The target is the inactive transposase YbfQ from Escherichia coli.

Target sequence: MELKKLMEHISITPDYRQAWKVVHKLSDILLLTICAVISGAEGWEDIEDFGETHLDFLKQYGDFENGIPVHDTIARVVSQGKIT

Starting minibinder sequence: SLKRRAKQLIRDEIARLARDPSADARRGIRLLRRTLRRVDRAGSDEQIRRAARGGMIQAMRLLDAEQGALDVVLLVLLGIAAMVLIRERERRRQ

The predicted pose of the binder on its target:
Amino acid sequence: MELKKLMEHISITPDYRQAWKVVHKLSDILLLTICAVISGAEGWEDIEDFGETHLDFLKQYGDFENGIPVHDTIARVVSQGKIT
Amino acid sequence: SLKRRAKQLIRDEIARLARDPSADARRGIRLLRRTLRRVDRAGSDEQIRRAARGGMIQAMRLLDAEQGALDVVLLVLLGIAAMVLIRERERRRQ
Repeated sequence: MELKKLMEHISITPDYRQAWKVVHKLSDILLLTICAVISGAEGWEDIEDFGETHLDFLKQYGDFENGIPVHDTIARVVSQGKIT
Repeated sequence: SLKRRAKQLIRDEIARLARDPSADARRGIRLLRRTLRRVDRAGSDEQIRRAARGGMIQAMRLLDAEQGALDVVLLVLLGIAAMVLIRERERRRQ
């Protein structure tokens, strides 16, 4: 029955994307951004790189089991977070 | 302008802290006044970011001593740094 294969493909694809979308809370992204800026980050790529280099440290204070968000995500969330 | 907006954010937080008699609030005000002078003297966006970073370092040192109003000071200064980084990202996309 070809419908079973179609449903398997559709269910895996949407669920995987939705789960991936809800990975990092604003508070975790702010923790990363604060630590990186204090450490001398000069751009969003630097903040991502800081996160990758200091992942074990960041895990002590935030939920980074799924790694570090990419720099475009960091910039977008901080811009939309309205911390001003 | 970014400088004018950064200065207003600092002044607004100073005014909020002035209602709080705690030692943290007084330390926050002194820190923000120093940062305000550095932002005022800044000749570039990079100098504004560096002023905000310097203030963030001082706020973090004070957080180890006491809890309280300094969390908001740290977030205000991060906001100023982020405004600079957002403007730089927009320029690169042109």

All structures and binding outcomes described here are computed predictions, with no experiment behind them.

If the binder is given L75F, it will likely bind the target far worse. L75, in binder helix 4, only grazes target I34 and I83, and the mutant cannot be placed reliably on the target. The ring may be too bulky here, but there are no dependable contacts to confirm this. The starting design remains the parent sequence.

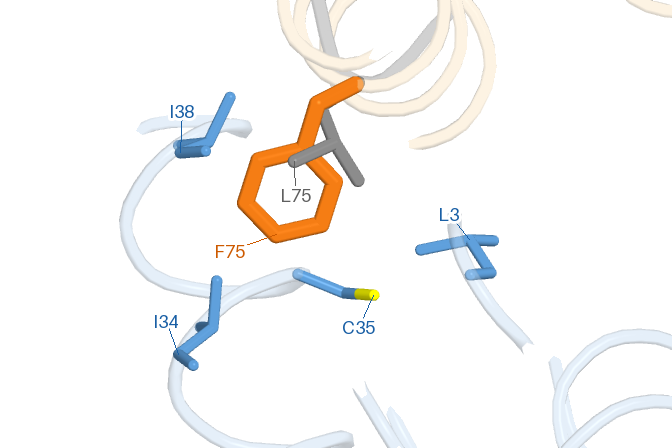
L75F near target L3, I34, C35 and I38, with the old binder overlaid on the new pose, the old side chain gray, the new one orange and target residues blue. Only one of the repeated predictions is pictured each time, with dashes for its possible hydrogen bonds; the description keeps to bonds found in a majority of the models.

R49F with L63I: essentially no change in predicted binding. In binder helix 3, F49 gives up the arginine's salt bridge to target E42 and lies against V37 and E42. In the binder's loop, I63 just reaches target E2 and K5, where leucine makes no lasting contact. Neither edit is kept.

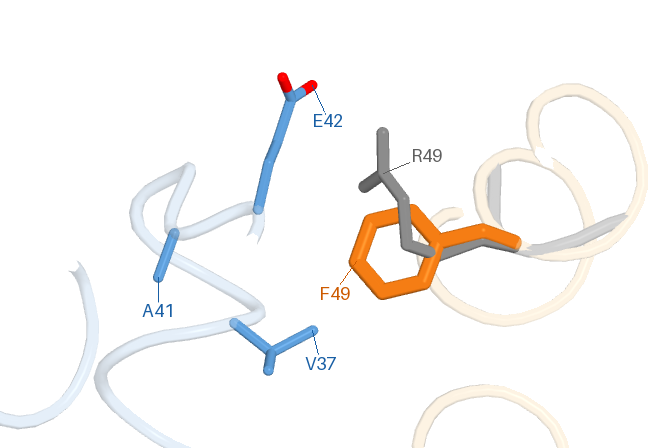
R49F beside target V37, A41 and E42, with the old binder overlaid on the new pose.

Against the parent sequence, R49F alone is predicted to give a better binder. F49 again rests on target V37 and E42. Binder R53 trades its hydrogen bonds to the target backbone for a salt bridge with E42, and binder E46 no longer sits close to that like charge. Nonpolar contact thus seems to be gained without leaving E42 unpaired, a benefit that L63I apparently offsets in the preceding mutant. R49F is carried forward.

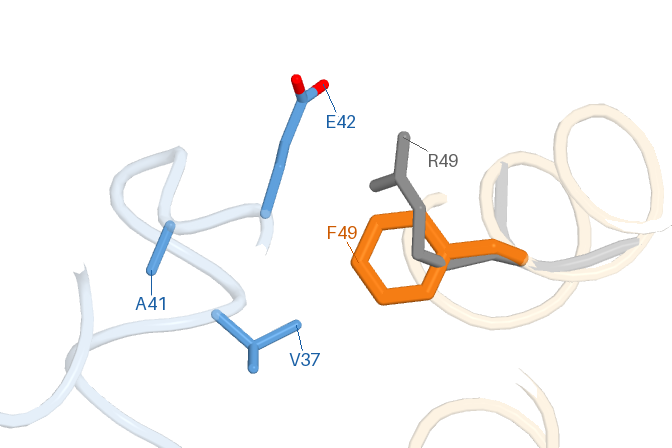
R49F with target V37, A41 and E42, the old binder superimposed on the new pose.

Following R53M, D71Q and L78W, the binder is expected to bind far less tightly. In the parent sequence, R53 pairs with target E42, D71 hydrogen-bonds to target H9, and L78 sits against target I34 and I83. The mutant has no reliable bound structure, so the lost charge and possible crowding by tryptophan remain untested explanations. The edits are dropped.

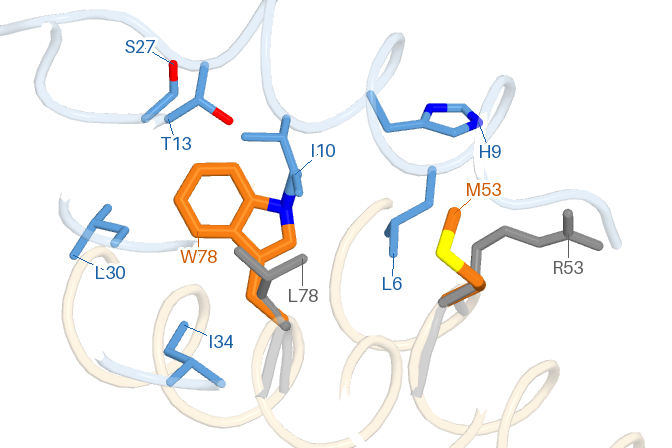
L78W and R53M with target L6, H9, I10, L30 and I34, the old binder superimposed on the new pose.

On this prediction, G68P with L85M would make binding stronger. Both lie in binder helix 4. M85 keeps leucine's contacts with target G43 and W44 and also reaches E42 and I47, while P68 loses glycine's faint contact with target H9. The longer, flexible methionine may fit this patch better, and proline may steady the start of the helix, but their effects are not separated. Both join the parent sequence.

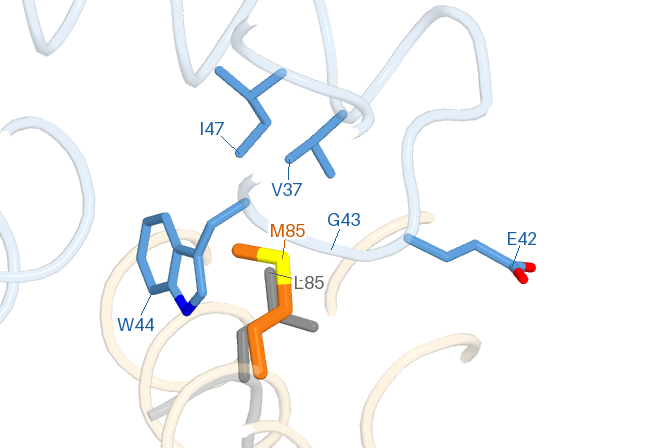
L85M among target V37, E42, G43, W44 and I47.

If the binder receives M60Y, D71F and I86N, it is predicted to bind better. In helix 3, Y60 extends methionine's contact with target L6 to L3 and I38 and hydrogen-bonds to the E2 backbone. In helix 4, F71 covers target L6, H9 and I10, where aspartate meets only H9. N86 stays against target W44 and, unlike isoleucine, hydrogen-bonds to W44 and S79. The rings plausibly bury a nonpolar patch while the amide satisfies polar groups, although no single edit can be credited. All three are carried forward.

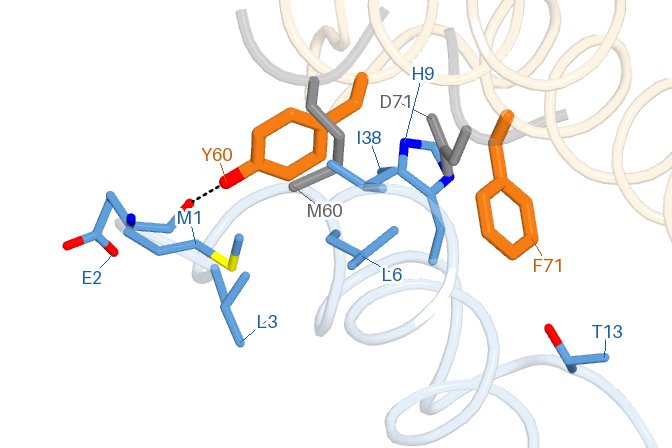
M60Y and D71F with target M1, E2, L3, L6, H9, T13 and I38.

L75F with R93S: a worse binder, as modelled. F75 adds target I10 and I34 to leucine's contact with I83, but S93, at the end of binder helix 4, loses the salt bridge to target D72. Either edit could be responsible, given how poorly L75F fares alone in the starting design. Neither is retained.

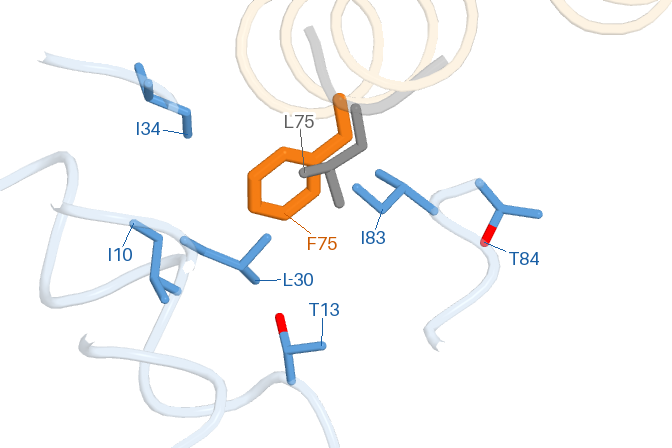
L75F among target I10, T13, L30, I34, I83 and T84.

Relative to the parent sequence, V76N with A82W is predicted to leave a far poorer binder. In helix 4, N76 loses valine's contact with target T84. Where alanine touches only target W44, W82 also meets A75, V78 and S79 and hydrogen-bonds to the A75 backbone. Nearby, however, binder L75 and L78 lose target I83 and T33, respectively, suggesting that the large indole may displace the helix. The mutant is set aside.

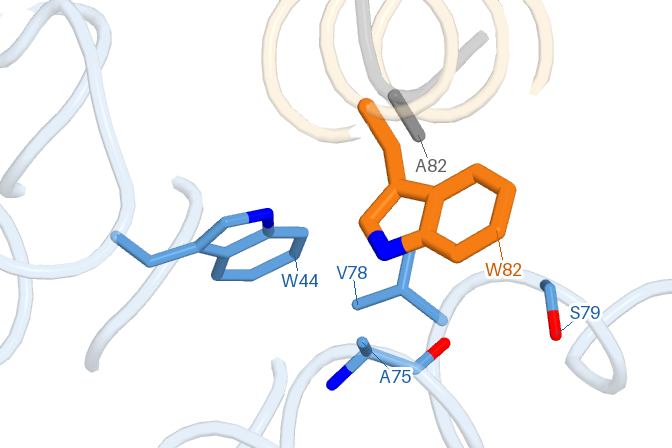
A82W with target W44, A75, V78 and S79.

Following F49R and V72Y, the binder is expected to bind about as tightly as the parent sequence. R49 regains its salt bridge to target E42 as binder R50 and R53 lose theirs, and position 72 in helix 4 stays clear of the target as either residue. The exchange may be roughly even in this background, though the contacts do not explain why the earlier advantage of F49 is not seen. The parent sequence is unchanged.

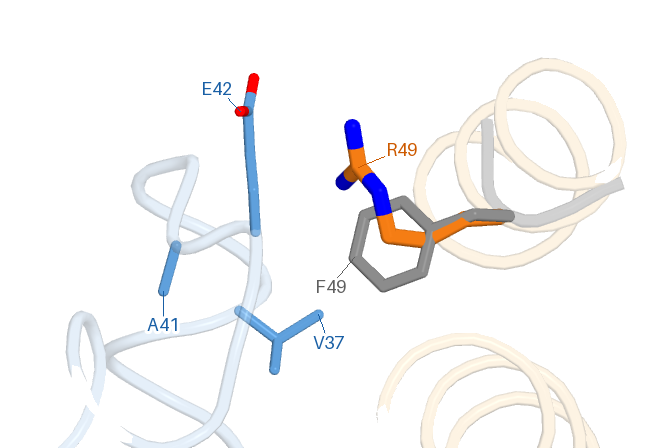
F49R beside target V37, A41 and E42.

On this prediction, F71R would make binding little different. The binder's phenylalanine covers target L6, H9 and I10, whereas arginine lies along H9 and I12 and hydrogen-bonds to T13. Its long aliphatic stem and polar tip appear to compensate for the ring, so the position need not be aromatic. F71 stays.

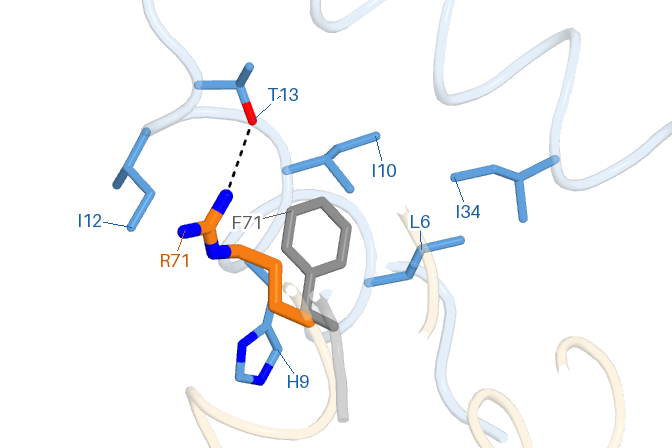
F71R among target L6, H9, I10, I12, T13 and I34.

Given A65R, L75S and V76N, the binder will likely bind the target worse. In the loop, R65 settles against target E8, which alanine only brushes. In helix 4, S75 and N76 give up the contacts with target I83 and T84, and binder L78 also loses I83. Reduced nonpolar contact with the target's C-terminal end is a plausible cause, and the edits are discarded.

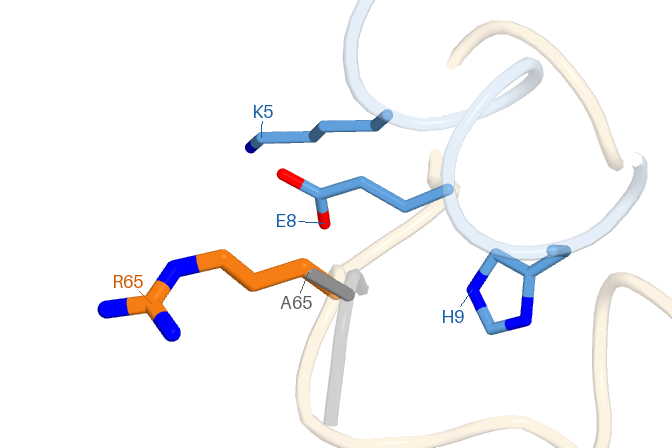
A65R near target K5, E8 and H9.

Y60F, L63I and F71L together: no appreciable change in computed binding. Binder F60 loses the hydrogen bond to the target E2 backbone but still covers L3, L6 and I38. I63 makes only glancing contact where leucine rests on target K5 and L6, and L71 retains target H9 and I10 but not L6. Preserving most of the hydrophobic cover seems sufficient, even without the tyrosine hydroxyl. The parent sequence stands.

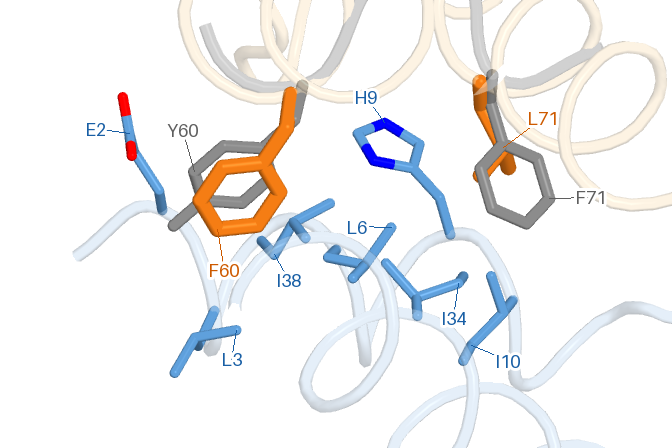
Y60F and F71L with target E2, L3, L6, H9, I10, I34 and I38.

Against the parent sequence, R50W, F71E and G79Y are predicted to produce a far poorer binder. No trustworthy bound arrangement emerges. The edits remove a helix 3 salt bridge to target E42, replace the ring covering target L6 and I10 with a carboxylate, and add bulk where a helix 4 glycine skims target I83. Any of these could contribute, and none is kept.

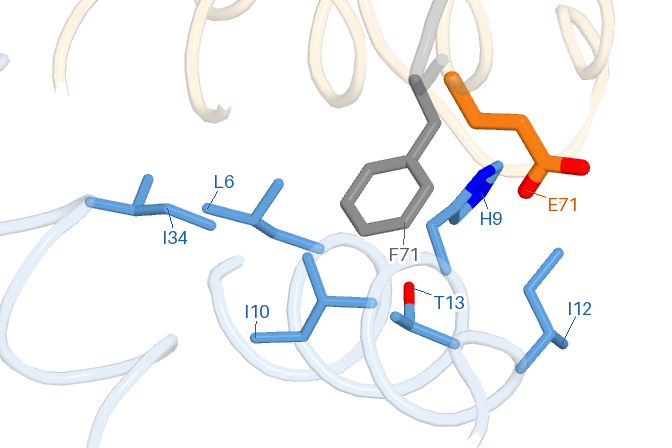
F71E with target L6, H9, I10, I12, T13 and I34.

After F49R and A65H, the modelled binder holds the target about as tightly as before. R49 pairs with target E42 in place of binder R50 and R53 and hydrogen-bonds to the target A41 backbone. In the loop, H65 turns alanine's marginal contacts into packing against target K5 and E8 and a hydrogen bond to E8. These polar gains may merely balance the losses, and the edits are not adopted.

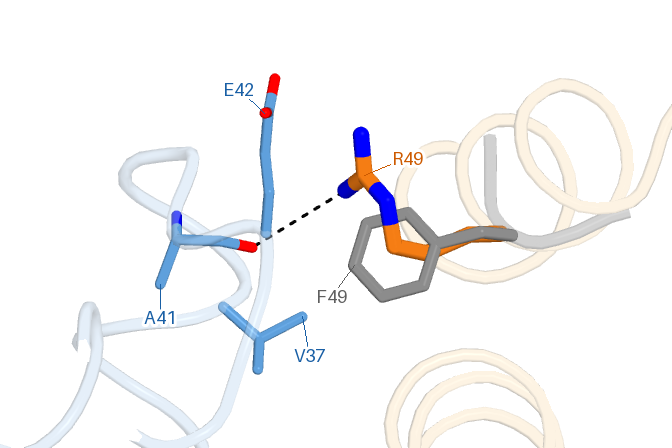
F49R next to target V37, A41 and E42.

By this prediction, F71E alone would make binding weaker. Glutamate keeps none of the ring's contacts with target L6, H9 and I10, and binder Y60 also comes away from target L3 and L6. A carboxylate is costly to bury, and its withdrawal probably loosens the neighbouring packing. The loss is smaller than in the triple mutant containing F71E, implying that R50W, G79Y or both add harm there. F71 is retained.

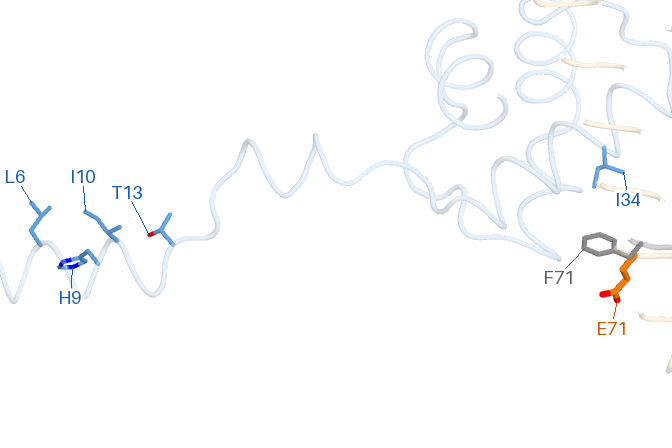
F71E near target L6, H9, I10, T13 and I34.

If the binder is given R53K and R93Y, it is expected to bind slightly worse. R53 lies on target V37, hydrogen-bonds to the G40 backbone and pairs with E42, whereas lysine only grazes V37. Y93 replaces the salt bridge to target D72 with a hydrogen bond to E45, which may soften the loss. Positive charge alone does not seem to reproduce the contacts of R53, and both arginines stay.

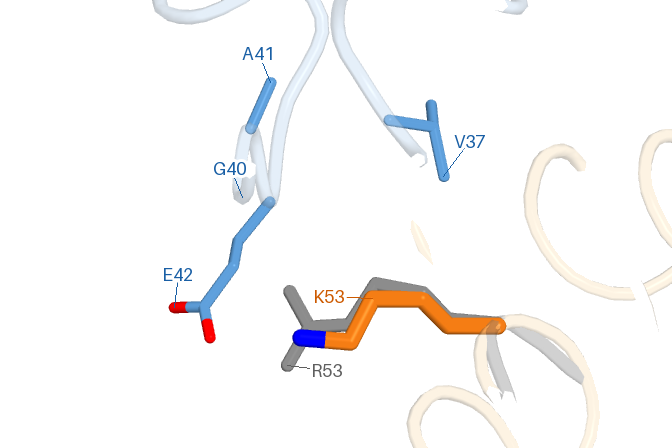
R53K beside target V37, G40, A41 and E42.

M56F with L74Y: a far worse binder in the prediction. F56 in helix 3 and Y74 in helix 4 touch the same target residues as their predecessors, V37 and I34 respectively. However, binder I57 loses target I38, and binder Y60 loses target L3. One or both rings may prop the helices away from the target without gaining new partners. The edits are rejected.

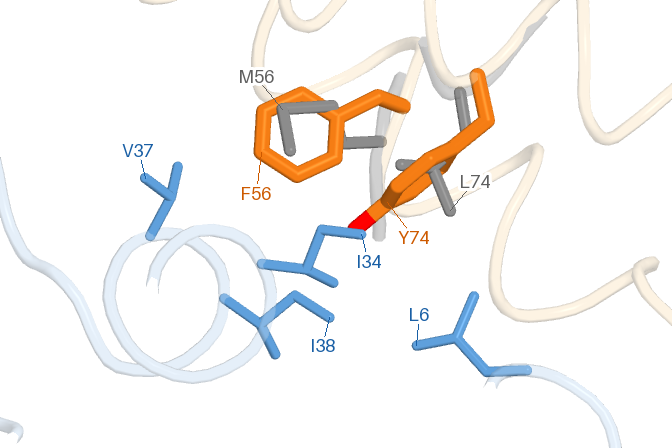
M56F and L74Y with target L6, I34, V37 and I38.

Following F71N, the binder is predicted to bind less tightly. Asparagine makes no persistent contact where phenylalanine covers target L6, H9 and I10, and binder Y60 again loses target L3 and L6. Because a neutral amide behaves much like glutamate, the problem is probably too little nonpolar surface rather than negative charge alone. The edit is not kept.

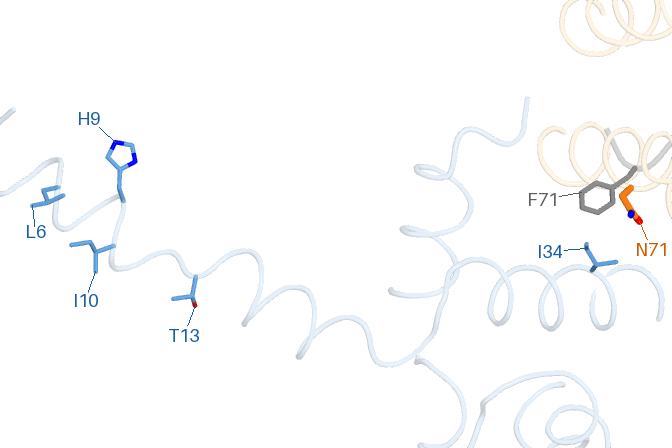
F71N near target L6, H9, I10, T13 and I34.

The best design overall carries R49F, M60Y, G68P, D71F, L85M and I86N, and it is predicted to bind far better than the starting design, with a confidently modelled interface.

Final sequence: SLKRRAKQLIRDEIARLARDPSADARRGIRLLRRTLRRVDRAGSDEQIFRAARGGMIQAYRLLDAEQPALFVVLLVLLGIAAMVMNRERERRRQ

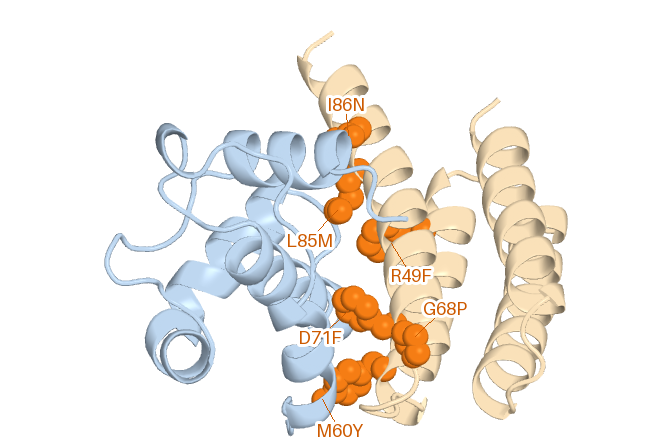
The whole final complex, with the target pale blue, the binder pale orange and side chains that differ from the start as orange spheres.

The predictions favor a binder whose helices 3 and 4 cover the target's nonpolar surface around L3, L6, I10, I34, V37 and I38. Binder position 60 suits an aromatic ring, with or without a hydroxyl. Position 71 needs enough hydrocarbon to lie against target H9 and its neighbours, as phenylalanine, leucine or arginine provides, while glutamate and asparagine are disfavored. Phenylalanine at 49 helps in one background but appears dispensable in others. Aliphatic residues are favored at 56, 74, 75, 76 and 78, facing target T33, I34, V37, I83 and T84.

Around target W44, the preferred binder combination is a small A82, a flexible M85 and a hydrogen-bonding N86. On either side, binder R50 and R53 pair with target E42, and binder R89 and R93 with target D72. The predictions argue against removing these salt bridges without replacement, placing small polar residues at 75 and 76, or introducing large rings at 56, 74, 75, 78, 79 or 82, although, apart from L75F, these warnings rest on mutants with several edits.